# Designing a nanobody against a Bacillus IDEAL domain protein

The target is an IDEAL domain-containing protein from Bacillus, and the binder is a 120-residue nanobody, numbered sequentially along its chain. All structures and outcomes here come from computational prediction, and none has been confirmed by experiment.

Target sequence: MRNIVEGDWVEALGEVDRRMFHISGYVVKISEGEILVKTTKGKYTAVPKHWVKNLDVTITKDELKALIDLSLDIKDEHLFRMCVRDLQALQDK

Starting design: EVQLAESGGGLVEPGGSLRLSCAASGRILFITEMGWGRQAPGKQRELVATINLVGETNYVDSVKGRFTISRDNAKNTVYLQMNSLKPEDTAVYYCNAESLTSNDDSEDSWGQGTQVTVSS

The nanobody sits on a surface made mostly of strands. In CDR1, Arg27 lies against the target's Val16 and Phe21, Leu29 against Pro48 and Trp51, and Phe30 against Phe21, Ile23, Val47 and Trp51. The backbone of binder residues 30 and 31 hydrogen-bonds to the target's Thr45.

In CDR2, Leu53 and Val54 cover the target's Tyr44. In CDR3, Leu100 and Asn103 meet the target's Ile23, while Glu98, Asp104 and Glu107 form salt bridges with its Lys43, Lys41 and Arg19, respectively.

## Trial 1: Asn103 to Gln

The predicted affinity of the Asn103 to Gln variant seems to match that of the starting design. Asparagine touches the target's Ile23 and hydrogen-bonds to Ser24, including its backbone. The longer glutamine keeps only the backbone bond, which may be the contact that matters here. Asn103 stays.

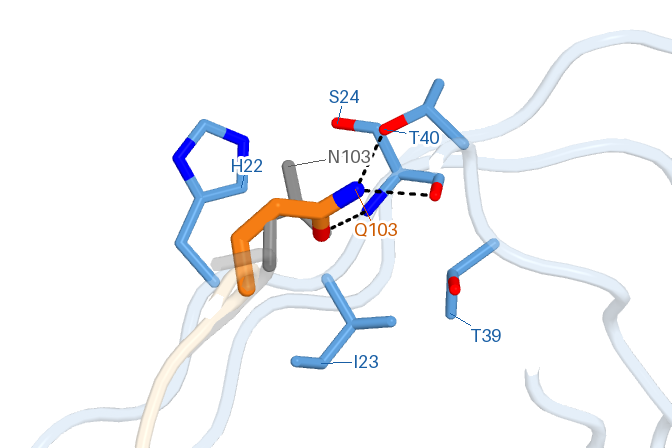
Asn103 to Gln near the target's Ile23 and Ser24, with the old side chain gray, the new one orange and target residues blue. Dashes in these pictures mark polar contacts in a single prediction; only those that persist from model to model count as bonds in the text.

## Trial 2: Asn103 to Thr

With Asn103 to Thr, the binder is expected to bind just as tightly. Threonine gives up the contact with the target's Ile23 but hydrogen-bonds to the backbone of His22 and Ser24. Different polar residues apparently serve along this strand, and the starting design remains the best so far.

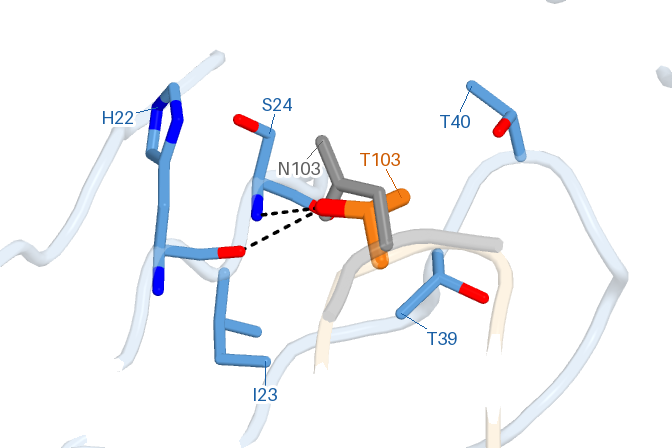
Asn103 to Thr, with the target's His22, Ile23 and Ser24.

## Trial 3: Phe30 to Met

The Phe30 to Met variant behaves in the model as an improved binder and is carried forward. Methionine keeps the target's Phe21 and Ile23 and the backbone bond to Thr45, but loses Val47 and Trp51. A flexible chain may fit this hydrophobic patch more comfortably than a rigid ring, though the contacts alone do not explain the gain.

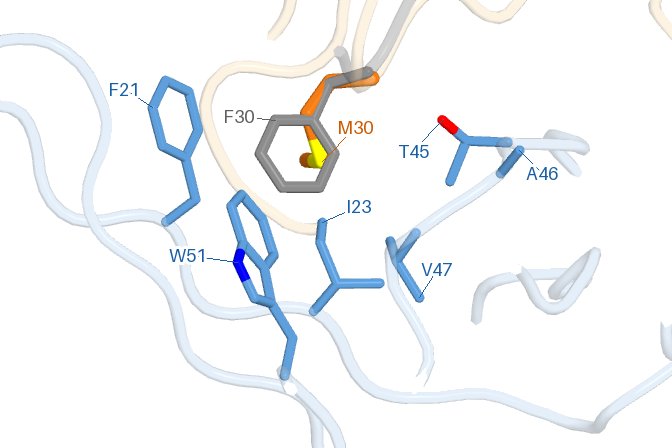
Phe30 to Met among the target's Phe21, Ile23, Val47 and Trp51.

## Trial 4: Asp104 to Gly

With Asp104 to Gly, predicted affinity stays about where it was. The salt bridge to the target's Lys41 gives way to a hydrogen bond from the glycine backbone, and CDR1 loses its bonds to the target's Thr45. The charge pair appears dispensable, but the mutation is not adopted.

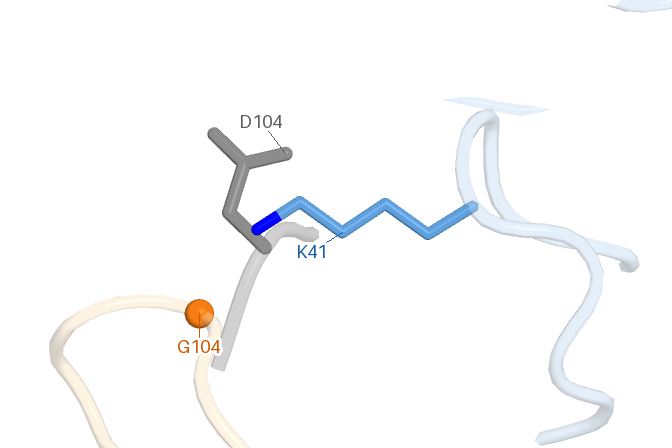
Asp104 to Gly beside the target's Lys41.

## Trial 5: Thr101 to Ile

The Thr101 to Ile variant appears to have higher predicted affinity and becomes the best design so far. Threonine only grazes the target's Arg19, Met20 and Phe21, whereas isoleucine pairs backbone to backbone with its His22. Isoleucine favors extended conformations, so it may help CDR3 line up along the strand.

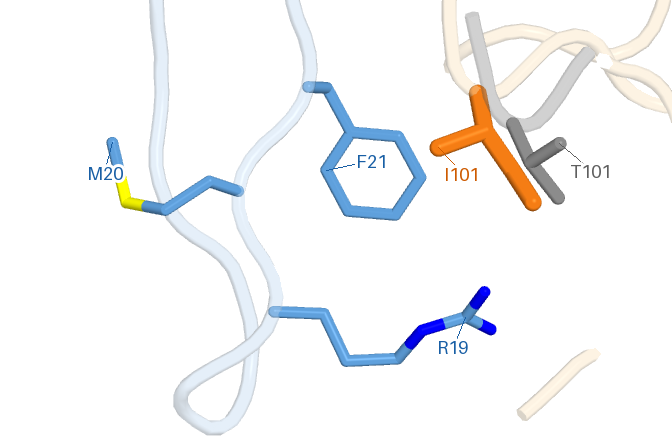
Thr101 to Ile near the target's Arg19, Met20 and Phe21.

## Trial 6: Met30 to Leu

With Met30 to Leu, binding is expected to be about as tight. In the best design so far, methionine touches the target's Trp51 as well as Phe21 and Ile23. Leucine does likewise and keeps the backbone bond to Thr45, suggesting that either nonaromatic hydrophobic chain suits the patch. Met30 is retained.

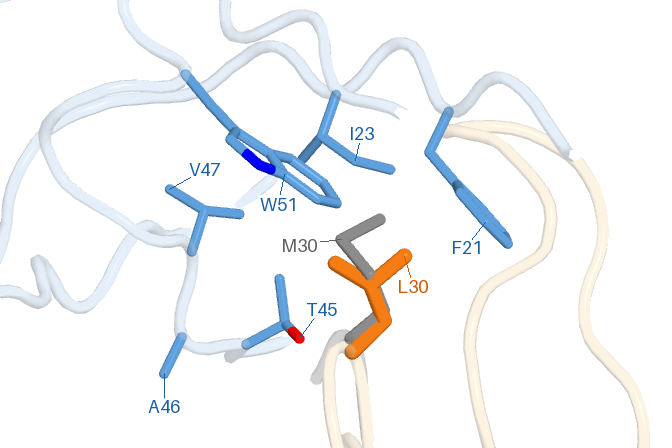
Met30 to Leu, with the target's Phe21, Ile23 and Trp51.

## Trial 7: Asn52 to Phe

The Asn52 to Phe variant is modelled as a severely compromised binder and is dropped. Asparagine, in CDR2, only brushes the target's Tyr44. With phenylalanine the model cannot place the binder reliably, so there are no new contacts to interpret. The ring may crowd the interface or distort the loop.

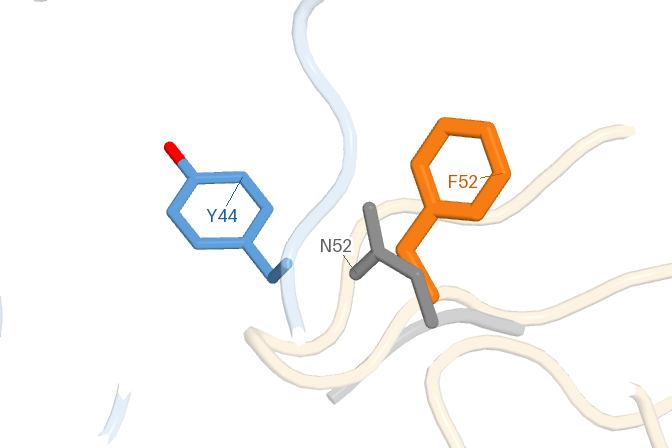
Asn52 to Phe near the target's Tyr44, with the variant laid onto the earlier design's pose.

## Trial 8: Asn103 to Met

With Asn103 to Met, computed affinity falls, so asparagine stays. Methionine rests against the target's His22 and Ile23 but loses the hydrogen bond to the Ser24 backbone. The binder's Ile101 also loses its pairing with the target's His22. Since glutamine and threonine are tolerated, this position probably needs a polar group.

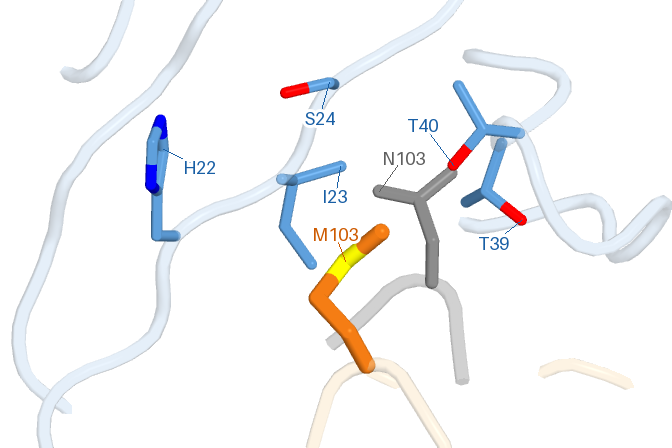
Asn103 to Met beside the target's His22, Ile23 and Ser24.

## Trial 9: Leu29 to Ser

The Leu29 to Ser variant shows far lower predicted affinity and is set aside. Leucine lies against the target's Pro48 and Trp51, while the small, polar serine makes only glancing contacts. Binder residues 30 and 31 also lose their bonds to the target's Thr45, suggesting that hydrophobic contact here holds CDR1 in place.

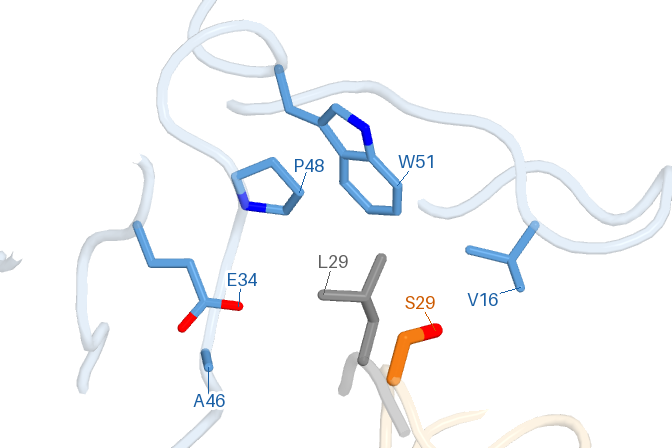
Leu29 to Ser near the target's Pro48 and Trp51.

## Trial 10: Asn52 to Arg and Glu56 to Gly

With Asn52 to Arg and Glu56 to Gly, the binder is expected to bind much less tightly, and neither is kept. Both original CDR2 residues skim the target's Tyr44, and neither replacement makes a lasting contact. The binder's Leu53 also comes away from that ring. Bulk at position 52 would fit the phenylalanine result, but the glycine could equally be responsible.

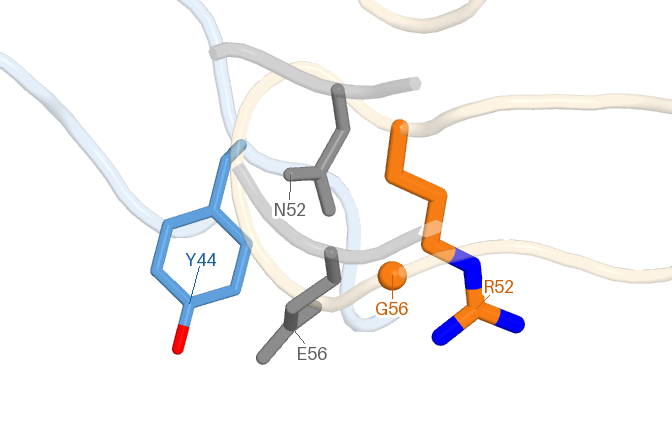
Asn52 to Arg and Glu56 to Gly, with the target's Tyr44.

## Trial 11: Arg27 to Asp and Leu53 to Ala

The variant combining Arg27 to Asp with Leu53 to Ala behaves as a much poorer binder in the model and is discarded. Aspartate keeps the target's Val16 but loses Phe21, and trades a like charge near Arg19 for one near Asp17. Alanine keeps the target's Leu36 but loses Tyr44 and Thr45. Either mutation could account for the drop.

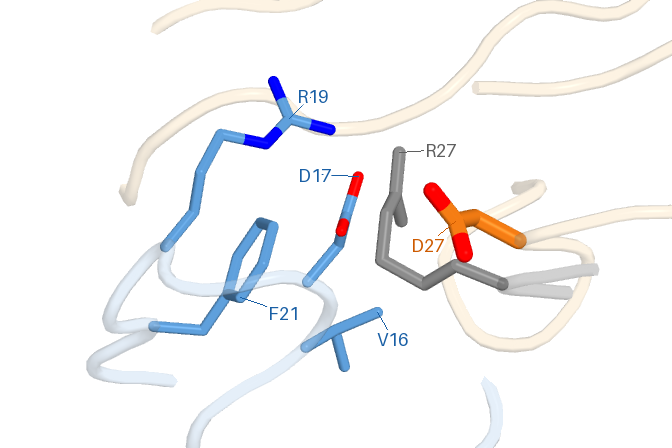
Arg27 to Asp among the target's Val16, Asp17, Arg19 and Phe21.

## Trial 12: Leu29 to Phe and Leu100 to Phe

With Leu29 to Phe and Leu100 to Phe, predicted affinity falls sharply, and both leucines stay. Phe29 still meets the target's Pro48 and Trp51, and Phe100 adds the target's Thr39 to its contact with Ile23. However, the CDR1 backbone loses its bonds to the target's Thr45. One or both rings may be too large for the loop to sit closely.

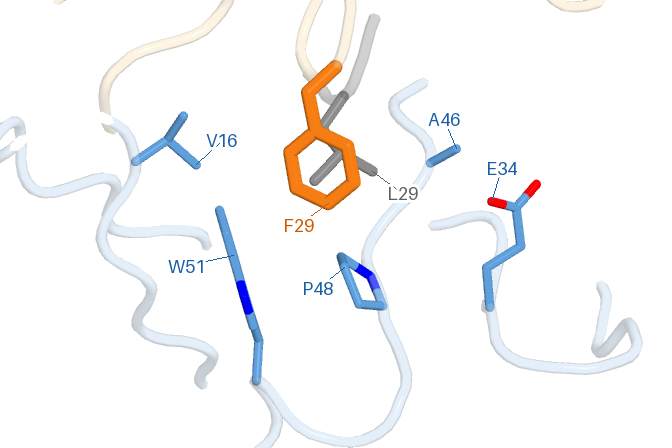
Leu29 to Phe beside the target's Pro48 and Trp51.

## Trial 13: Ser102 to Ile

The Ser102 to Ile variant appears to have much lower computed affinity and is not kept. Serine lightly touches the target's His22 and Ile23, while isoleucine grazes Met20 and Phe21 instead. The binder's Asn103 loses its bond to the target's Ser24 backbone, so the branched hydrophobic chain may displace this part of CDR3.

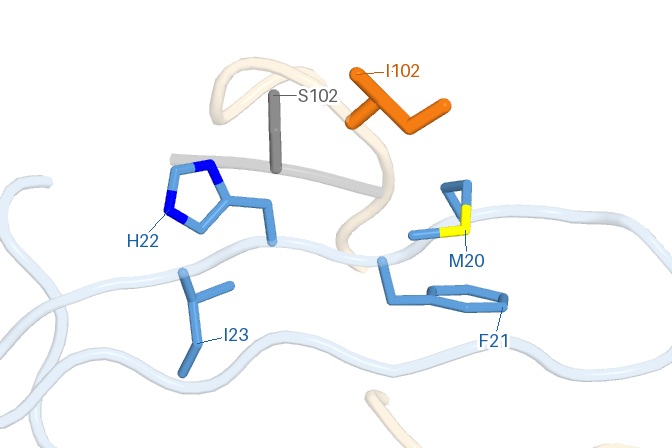
Ser102 to Ile along the target's Met20, Phe21, His22 and Ile23.

## Trial 14: Leu53 to Gly

With Leu53 to Gly, the binder is expected to bind less tightly, so leucine stays. Leucine covers the target's Leu36, Tyr44 and Thr45, which glycine, lacking a side chain, can hardly reach. The binder's Ile31 and Ile101 also lose their backbone bonds to the target. This hydrophobic contact probably steadies the wider interface.

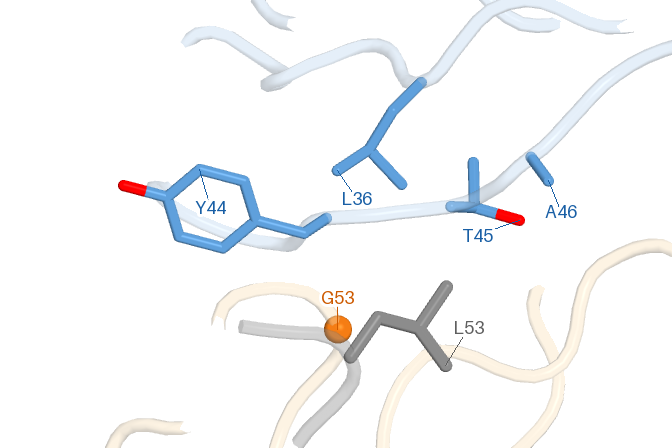
Leu53 to Gly, with the target's Leu36, Tyr44 and Thr45.

## Trial 15: Leu29 to Val and Ser102 to Asn

The variant with Leu29 to Val and Ser102 to Asn is modelled as an improved binder, and both mutations are carried forward. Valine preserves contact with the target's Pro48 and Trp51, and asparagine, like serine, only brushes His22 and Ile23. The binder's Thr32 gains a hydrogen bond to the target's Tyr44 backbone, and its Leu100 now reaches the target's Lys43 and Thr45. The loops may settle more closely, but neither mutation can be credited alone.

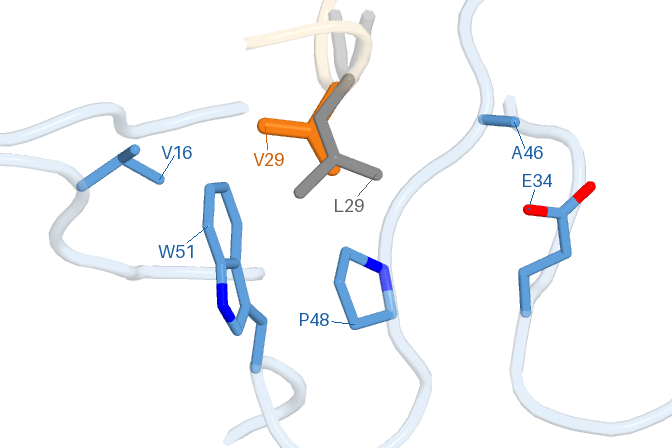
Leu29 to Val beside the target's Pro48 and Trp51.

## Trial 16: Glu107 to Tyr

With Glu107 to Tyr, predicted affinity is essentially unchanged. The salt bridge to the target's Arg19 is replaced by tyrosine lying against that arginine, and the binder's Met30 gains a backbone pairing with the target's Ala46. The new contacts may offset the lost charge pair. Glu107 stays.

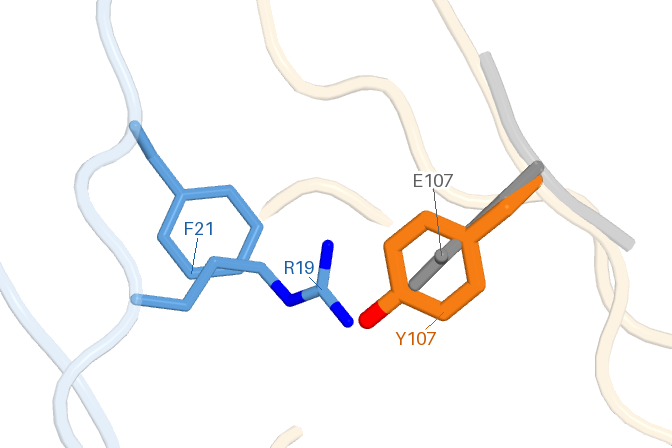
Glu107 to Tyr near the target's Arg19 and Phe21.

## What this target wants from a binder

The best design overall comes from trial 15 and carries Leu29 to Val, Phe30 to Met, Thr101 to Ile and Ser102 to Asn. It is predicted to bind far better than the start, with a confidently modelled interface.

Final design: EVQLAESGGGLVEPGGSLRLSCAASGRIVMITEMGWGRQAPGKQRELVATINLVGETNYVDSVKGRFTISRDNAKNTVYLQMNSLKPEDTAVYYCNAESLINNDDSEDSWGQGTQVTVSS

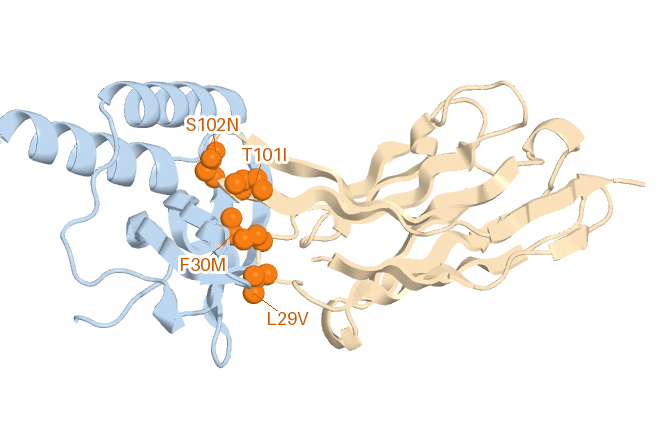
The final complex, with the target pale blue, the binder pale orange and side chains that differ from the start as orange spheres.

The predictions favor medium-sized hydrophobic side chains at the core of the interface. These are valine or leucine at binder position 29 against the target's Pro48 and Trp51, methionine or leucine at 30 against Phe21 and Ile23, and leucine at 53 against Leu36 and Tyr44.

Along the target's strand from His22 to Ser24, they favor isoleucine at binder position 101, a small polar residue at 102 and a side chain that can hydrogen-bond at 103. The salt bridges from positions 104 and 107 each appear replaceable.

The predictions argue against stripping the hydrophobic side chain from 29 or 53, adding bulk at 52, placing isoleucine at 102 or methionine at 103, and putting aromatic rings at both 29 and 100.